# Reshaping a nanobody against a Nonomuraea dehydratase

The target is a putative pterin-4-alpha-carbinolamine dehydratase from Nonomuraea.

Target sequence: MSEWKQEGEEIRRTVTAPDFPTAIRIVDEIAVKAEELNHHPDIDIRWRTLHLTLTTHDAGGLTDLDHQLAAIIDDIARKHGA

Starting nanobody, numbered sequentially rather than by an antibody scheme: QVQLVESGGRLVQTGGSLRLSCAASGDTISNYNVGWFRQAPGKEREFVAAILRSDDDTYYADSVAGRFTISRDNAKNTVALQMNSLKPEDTAIYYCAALDPLSKKPRYQYWGQGTQVTVSS

The predicted pose of the binder on its target:
């Protein structure tokens, strides 16, 4: 919630990892959870910084799954010191 | 097709505790990702907590983290939400929902009818 900013019909967050391998581990862990939910963020990887975007395209906006996945991403980032 | 029924909602005072239960029938609850959501009058439904099928990992909205605990009891085929240190802001209808990981749609498919929680000052 506090780390995510709503921009129109999307929510976005930036996650900066301590180093590049940690950024990749964060992406890998997000991927596992996203597959389990069958709901996936857009991820833009810039070295050790991740730009994350959540929306539900076929709903034309945010859904319960966007907010749930945001909470999951926040937990993963926290576990990795980001 | 799983059916979900919430129970346990009632009026409690600020600082009190309450335990909600989500009973599943027609299928095994551990086959699903299960979430609790809530909706206060005039507000959009918001995420509260989830327990994932594959690893029993739990996740919480920032507003409830440290105060609420989600758990699953496979023997009873239920999911519970333990709510401690309740605040008036927690007043809402609480919904249990199940996500079938095999579904083609990225939506919670099965919803209970909700249980009212009211936290008085």
């Amino acid at each position: 919630m506090s780390e995510w900013k709503q921009e129109g019909e999307e929510i976005r967050r930036t996650v900066t990892a301590p180093d590049f391998p940690t950024a990749i581990r964060i992406v890998d862990e997000i991927a596992v959870k996203a597959e389990e939910l069958n709901h996936h963020p857009d991820i833009d990887i810039r070295w050790r910084t991740l730009h994350l975007t959540l929306t539900t395209h076929d709903a034309g906006g945010l859904t319960d799954l966007d907010h749930q996945l945001a909470a999951i991403i926040d937990d993963i980032a926290r576990k990795h010191g980001a | 097709q799983v059916q979900l029924v919430e129970s346990g909602g009632r009026l409690v005072q600020t600082g009190g505790s309450l335990r909600l239960s989500c009973a599943a029938s027609g299928d095994t609850i551990s086959n699903y990702n299960v979430g609790w959501f809530r909706q206060a009058p005039g507000k959009e439904r918001e995420f509260v907590a989830a327990i994932l099928r594959s690893d029993d990992d739990t996740y919480y909205a920032d507003s409830v983290a440290g105060r609420f605990t989600i758990s699953r009891d496979n023997a009873k085929n239920t999911v519970a939400l333990q709510m401690n240190s309740l605040k008036p802001e927690d007043t809402a209808i609480y919904y249990c929902a199940a996500l079938d990981p095999l579904s083609k749609k990225p939506r919670y498919q099965y919803w209970g009818q909700g249980t009212q929680v009211t936290v008085s000052s």

Every structure and every effect on binding described here comes from computer prediction, not from measurement.

## CDR2 and CDR3 against the target's helices

What does A50L/S103I/K105E do to the starting nanobody? In CDR2, A50 rests on target Q68. In CDR3, the backbone of S103 hydrogen-bonds to target N38, while K105 has no stable partner.

Prediction: The modelled interface improves, and this mutant becomes the incumbent. L50 still rests on Q68, I103 and E105 only graze N38, and binder D62 gains a hydrogen bond to the backbone of target M1. Leucine may fill the space beside Q68 better, but several contacts disappear, including binder R107's salt bridge to target D58, so the cause is uncertain.

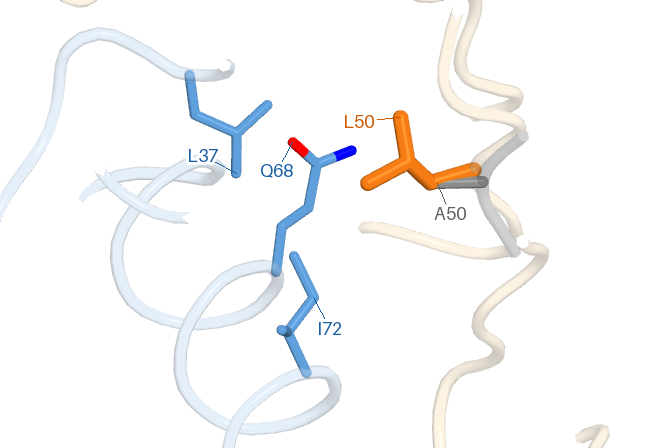
A50L beside target L37, Q68 and I72, with the old side chain gray, the new one orange and target residues blue. Dashes in these pictures mark polar contacts in a single prediction; the text follows the consensus of the predictions, so the two can differ.

How does L52F/Y59I/R107F compare? In CDR2, L52 lies against target K33 and Y59 against target I72 and D75; in CDR3, R107 just brushes target L65.

Prediction: It scores below the incumbent. F52 spreads across target K33, E36, L37 and I72, I59 adds target A71, and F107 remains peripheral. However, binder F47, L50 and P106 each lose a contact, so the new packing may come at the expense of the surrounding fit.

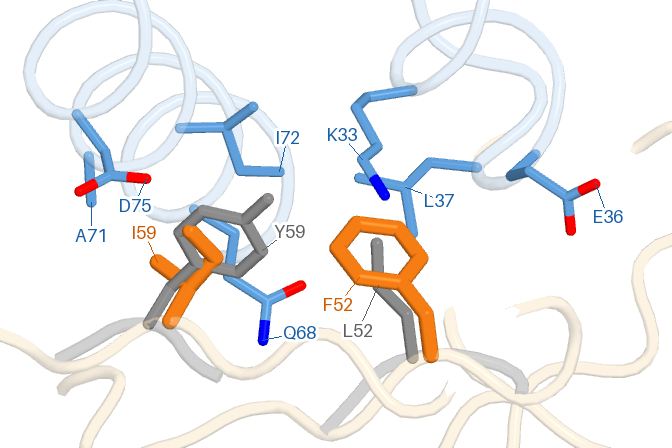
Y59I and L52F with target K33, E36, L37, A71, I72 and D75.

What follows from R53Q/D55A/K104Y? In CDR2, R53 and D55 form salt bridges with target E36 and K33, respectively. K104 in CDR3 leans on target N38 and hydrogen-bonds to it through the backbone.

Prediction: The modelled interface deteriorates. Q53 and A55 find no lasting partners, and Y104 keeps the packing without the hydrogen bond. Giving up three polar links with little in return probably accounts for the decline.

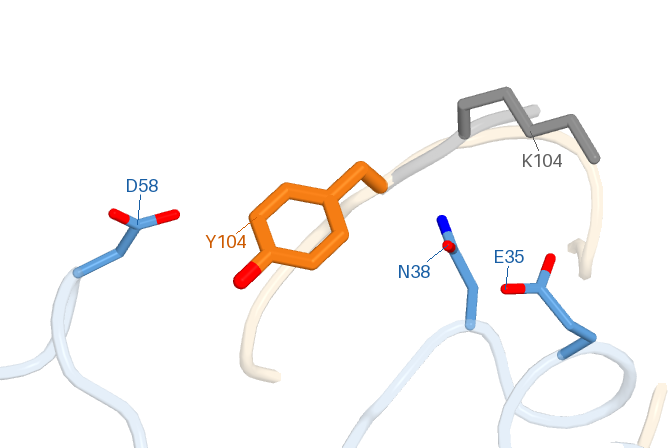
K104Y near target E35, N38 and D58.

## Around target E36 and L37

Where does N33L/L50I/R53Y/S54D land? Binder N33, in CDR1, hydrogen-bonds to the backbone of target E36. R53 and S54 also bond to E36, and L50 sits on target Q68.

Prediction: Below the incumbent. I50 keeps Q68 and Y53 makes hydrogen bonds with E36, but L33 merely skims target L37. Leucine's side chain cannot hydrogen-bond, and D54 brings a negative charge close to E36; either could be costly.

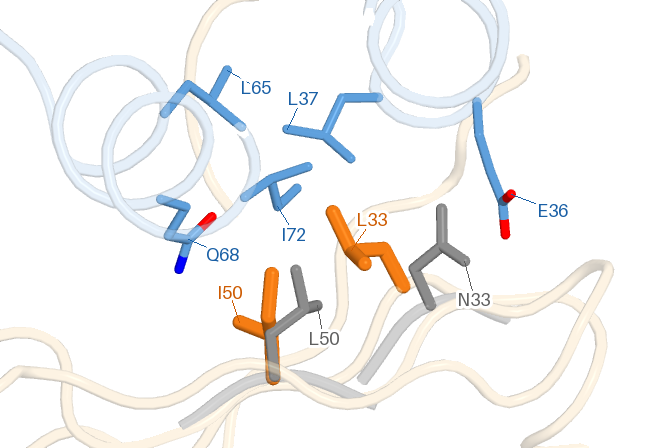
L50I and N33L among target E36, L37, L65, Q68 and I72.

And N33T/L99F/D100R/E105K? Besides the N33 bond, this involves three CDR3 residues: L99 lightly touches target E36, L37 and L65, D100 has no regular contact, and E105 grazes target N38.

Prediction: The modelled interface deteriorates sharply. F99 settles on L37 and L65, but T33 loses the backbone bond and binder Y108 loses L65. R100 and K105 gain no firm partner. Two acid-to-base replacements might also disturb the loop, though their share cannot be separated.

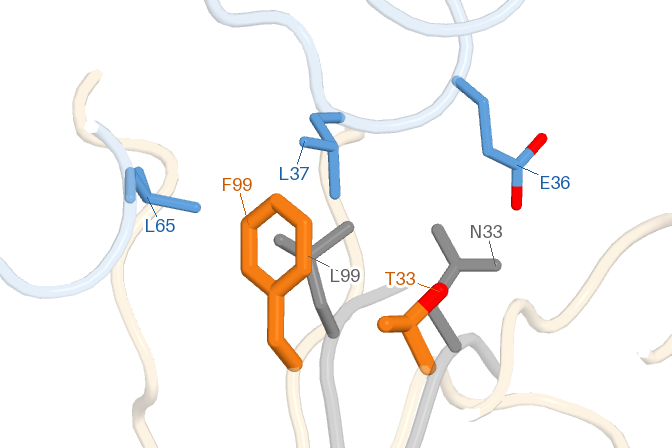
L99F and N33T beside target E36, L37 and L65.

What happens with N33K/Y59A/K104Q? The original residues hold the backbone of target E36, the target's I72/D75 patch and target N38, respectively.

Prediction: The mutant scores far below the incumbent, and no reliable binding pose emerges. New contacts therefore cannot be read, although altering three separate footholds at once is a plausible cause.

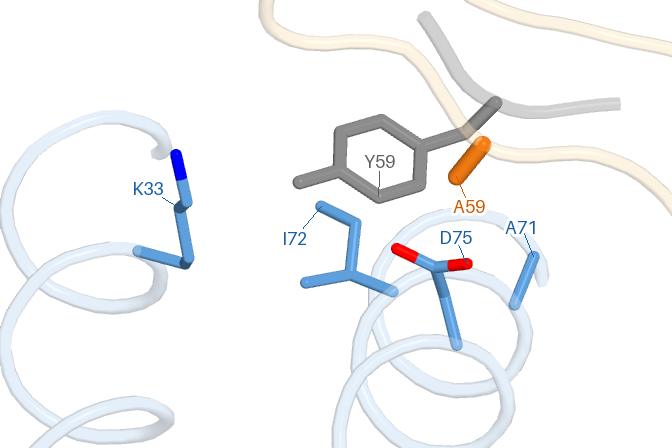
Y59A with target K33, A71, I72 and D75.

## CDR3 from target N38 to Q68

How does N33Q/S54T/Y108L fare? N33 and S54 both hydrogen-bond to target E36. Y108, in CDR3, lies against target L65 and Q68 and hydrogen-bonds to the latter.

Prediction: It falls well below the incumbent. Q33 and T54 preserve their bonds, whereas L108 loses steady contact with the target. That makes the tyrosine the likeliest loss, since leucine has neither its reach nor its hydroxyl.

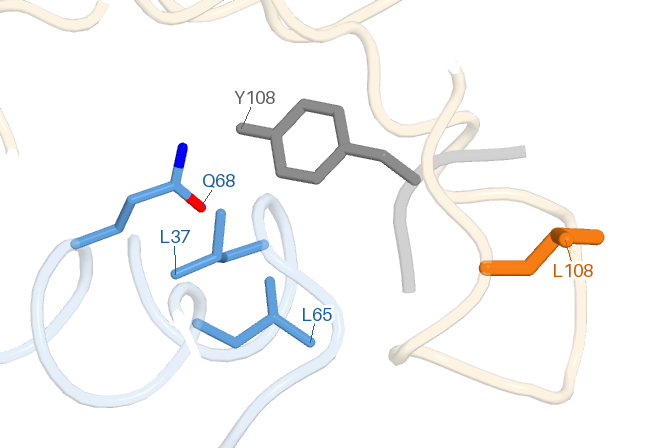
Y108L beside target L37, L65 and Q68.

What about S54N/L99W/K104H? S54 bonds to target E36, K104 bonds to target N38, and L99 sits loosely by target E36, L37 and L65.

Prediction: A large deterioration of the modelled interface. W99 presses on L37 and H104 bonds to N38, but N54 hardly reaches E36 and binder N33 loses its backbone bond. The bulky tryptophan may be displacing its neighbours.

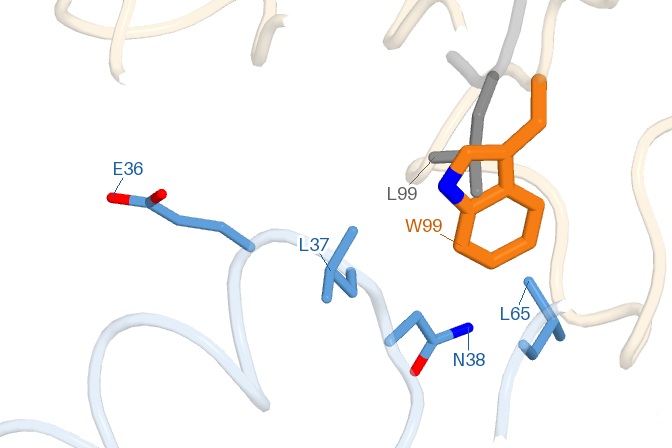
L99W among target E36, L37, N38 and L65.

What is the effect of L50F/P106S/R107E? L50 contacts target Q68, P106 contacts target H39, and R107 brushes target L65.

Prediction: The mutant scores about level with the incumbent, which stays. F50 reaches target I72 as well as Q68, while S106 and E107 make only glancing contacts. Position 50 seems to have room for a ring and position 107 to tolerate a charge reversal, though gains and losses may cancel.

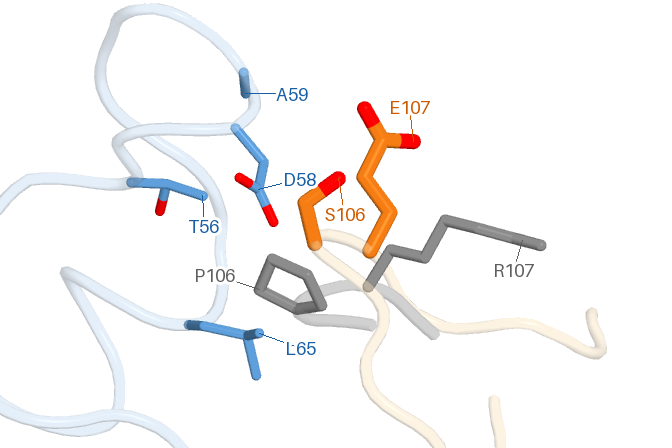
P106S and R107E near target T56, D58, A59 and L65, with the old binder laid onto the new pose.

Now take P101V/I103R/R107T/Y108G, all in CDR3. The first three residues graze target E36, N38 and L65, respectively, while Y108 holds target L65 and Q68. What results?

Prediction: The modelled interface deteriorates badly. V101 still grazes E36, the other three lose touch with the target, and binder N33's bond disappears. As with Y108L, removing the tyrosine accompanies a large drop, which again suggests that it anchors the loop.

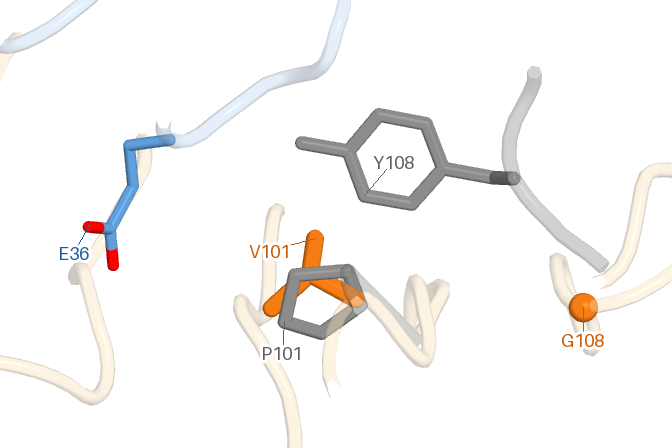
Y108G and P101V with target E36, the old binder laid onto the new pose.

## Binder positions 50 and 99 and their surroundings

How does L50A/D56G/L99G/E105A score? L50 rests on target Q68, D56 in CDR2 has no steady partner, and L99 and E105 lightly touch the region around target L37 and N38.

Prediction: Far below the incumbent. A50 still meets Q68, G56 and G99 make no lasting contact, and A105 skims L37 and N38. So little changes in the contacts that they hardly explain the drop. Shrinking two leucines may leave gaps or loosen CDR3.

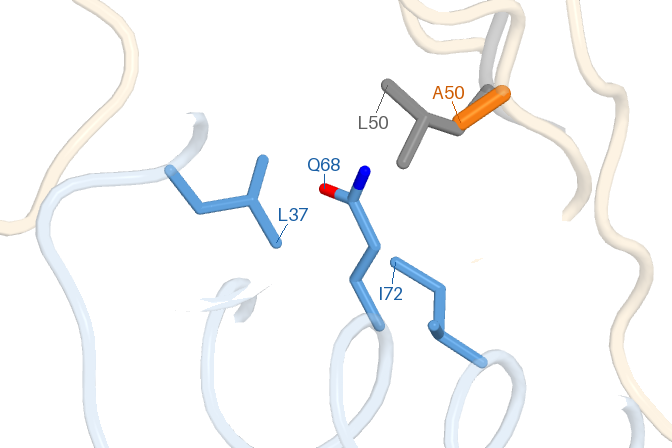
L50A beside target L37, Q68 and I72.

What of L50A/L99F/D100Y/E105K? Again L50 starts on target Q68, with L99 and E105 at the margins of contact and D100 free of the target.

Prediction: This also scores far below the incumbent, with no trustworthy pose to inspect. Both mutants that restore A50 fare poorly, but both also change L99 and E105, so the blame cannot be assigned.

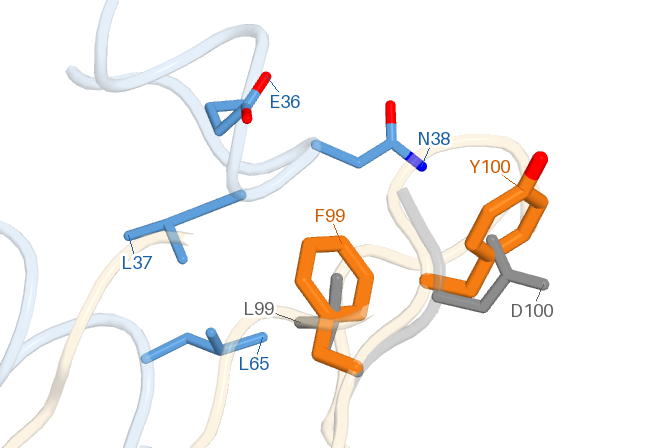
L99F and D100Y near target E36, L37, N38 and L65, with the mutant laid onto the earlier design's pose.

Where does S54R/Y59D/L99D/K104L leave the interface? S54 and K104 bond to target E36 and N38, Y59 covers target I72 and D75, and L99 lies near target L37 and L65.

Prediction: The modelled interface deteriorates severely, and the nanobody cannot be placed with confidence. In the earlier pose, D59 would face the acidic D75 and D99 would sit beside two leucines, both presumably poor settings for a carboxylate.

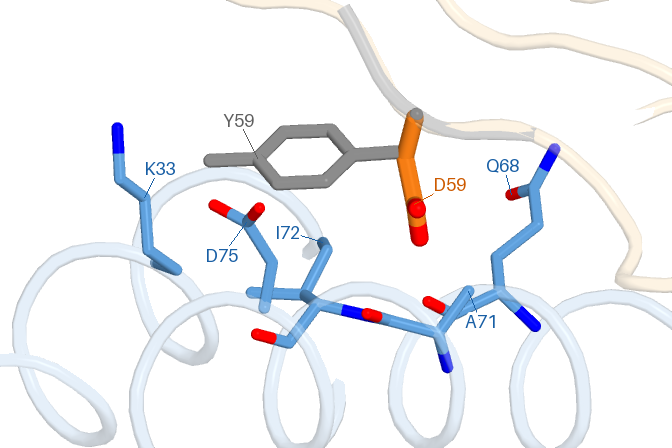
Y59D with target K33, Q68, A71, I72 and D75, the mutant laid onto the earlier design's pose.

## The polar rim at target K33, E36 and N38

What comes of N33S/R53H/D57A/K104N? N33 and R53 engage target E36, D57 in CDR2 forms a salt bridge with target K33, and K104 bonds to target N38.

Prediction: It scores below the incumbent. S33 and H53 lose contact, while A57 and N104 barely reach their old partners. Four polar links are gone, and new packing of binder L99 on target L37 apparently cannot compensate.

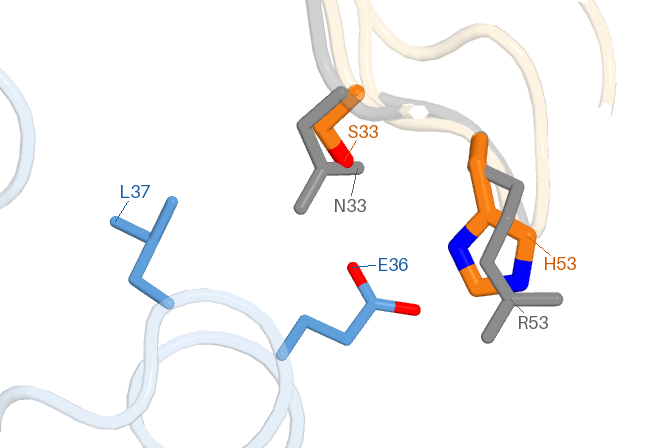
N33S and R53H beside target E36 and L37.

How about R53Y/D55W/L99M/P101Y? R53 and D55 make salt bridges to target E36 and K33, while L99 and P101 touch the target only lightly, around E36.

Prediction: The modelled interface deteriorates. Y53 lies on E36, M99 fits against target L37 and L65, and Y101's backbone bonds to target N38, but W55 finds no partner. The lost salt bridges, along with contacts lost by binder L52 and P106, may outweigh those gains.

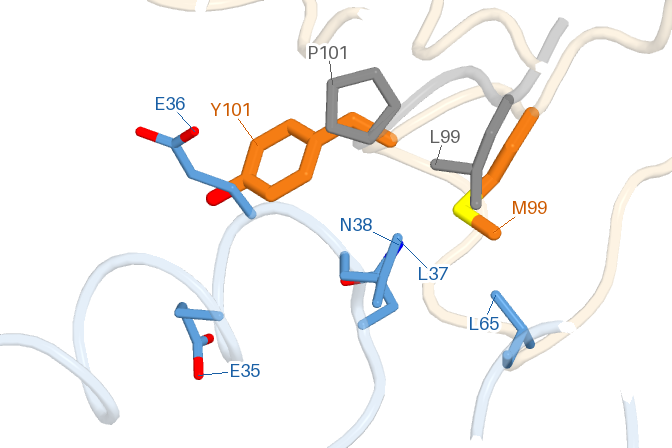
L99M and P101Y among target E35, E36, L37, N38 and L65.

What does S54K/D56G/P101N/L102G do? S54 hydrogen-bonds to target E36 and P101 grazes it, while D56 and L102 have no steady contacts.

Prediction: The mutant scores above the incumbent and takes its place. K54 lies along E36 and bonds to it through the backbone. N101 links to both the backbone of E36 and target N38. These contacts probably help, and the glycines may ease the loops into position, but no single replacement can claim the credit.

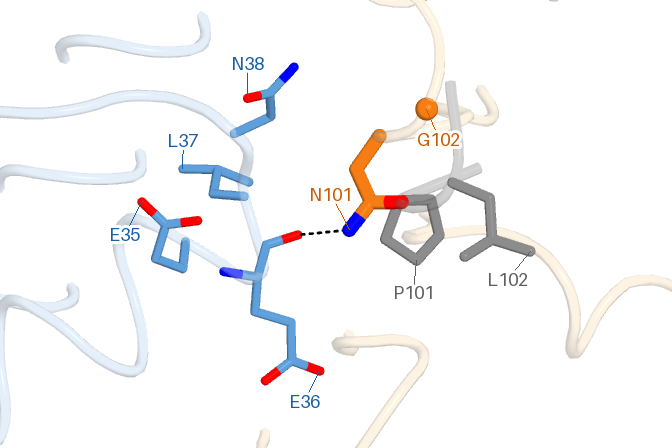
P101N and L102G beside target E35, E36, L37 and N38.

From there, what does R53E/D55Y/D100H/N101P do? R53 now only brushes target E36. D55 bridges to target K33 but sits near the like-charged E36, D100 has no partner, and N101 bonds to target E36 and N38.

Prediction: The modelled interface improves again, giving a new incumbent. Y55 lies against E36, the restored P101 keeps a backbone bond to N38, and E53 and H100 make no steady contact. Binder L52 and L99 now meet target L37 and L65. Trading repulsion at position 55 for packing may help; A55 and W55, in earlier mutants, shed the charge without gaining a contact.

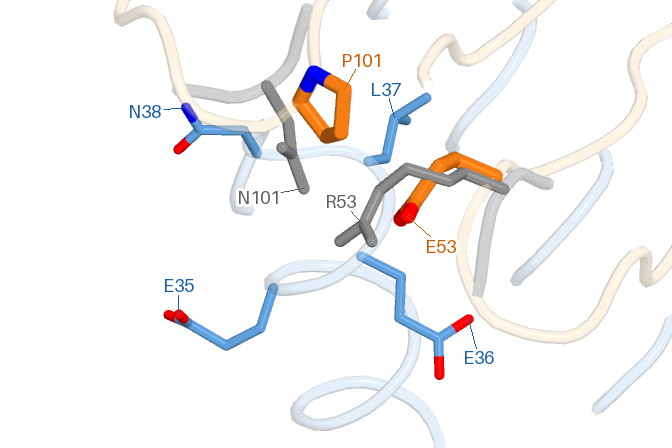
N101P and R53E near target E35, E36, L37 and N38.

How does N33F/L52M/Y59F compare? N33 bonds to the backbone of target E36, L52 rests on target L37, and Y59 covers target I72 and D75.

Prediction: It scores far below the incumbent. F33 and M52 both lie against E36 and L37, and F59 adds target K33. Yet the backbone bond is lost, and binder K54 and Y55 come off E36. The added hydrophobic bulk seems to disrupt the fit around that glutamate.

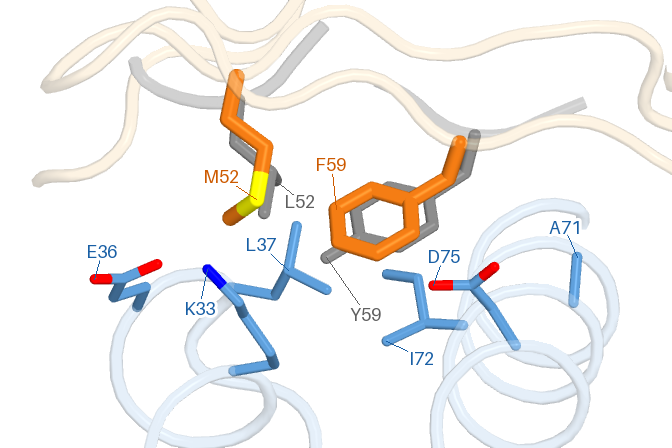
Y59F and L52M with target K33, E36, L37, A71, I72 and D75.

## What this target wants

The best design carries A50L/R53E/S54K/D55Y/D56G/D100H/L102G/S103I/K105E. It scores far above the starting nanobody, and its interface is predicted with confidence.

Final sequence: QVQLVESGGRLVQTGGSLRLSCAASGDTISNYNVGWFRQAPGKEREFVALILEKYGDTYYADSVAGRFTISRDNAKNTVALQMNSLKPEDTAIYYCAALHPGIKEPRYQYWGQGTQVTVSS

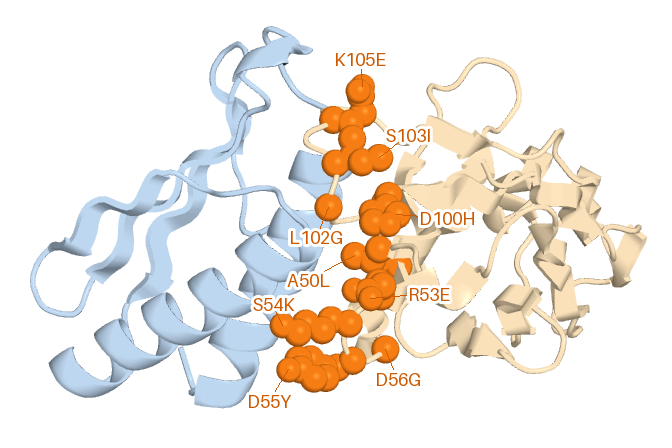
The whole final complex, target pale blue and binder pale orange, with side chains that differ from the start as orange spheres.

Because replacements always came in groups, the lessons are inferences. Along the target's helix from D64 to D75, the predictions favor Y108 for packing and hydrogen bonding with Q68, leucine or possibly phenylalanine at binder position 50, and tyrosine at 59 over I72 and D75. Framework F37, R45 and F47, never varied, supply packing and a salt bridge along the same helix.

Around target E36, they favor a small amide at binder position 33 to bond with the backbone, K54 and Y55 to lie against the glutamate, and D57 to pair with target K33. Leucines at 52 and 99 suit target L37 and L65, and the backbone at 101 links to target N38. The salt bridges from R53 and D55 appear dispensable when other contacts take over.

The predictions discourage removing either tyrosine at 59 or 108, returning to alanine at 50, and placing new acids beside target E36 or D75. Every mutant that replaces N33, L52, L99 or K104 scores lower, often despite extra packing, so added bulk looks worthwhile only where the existing fit survives.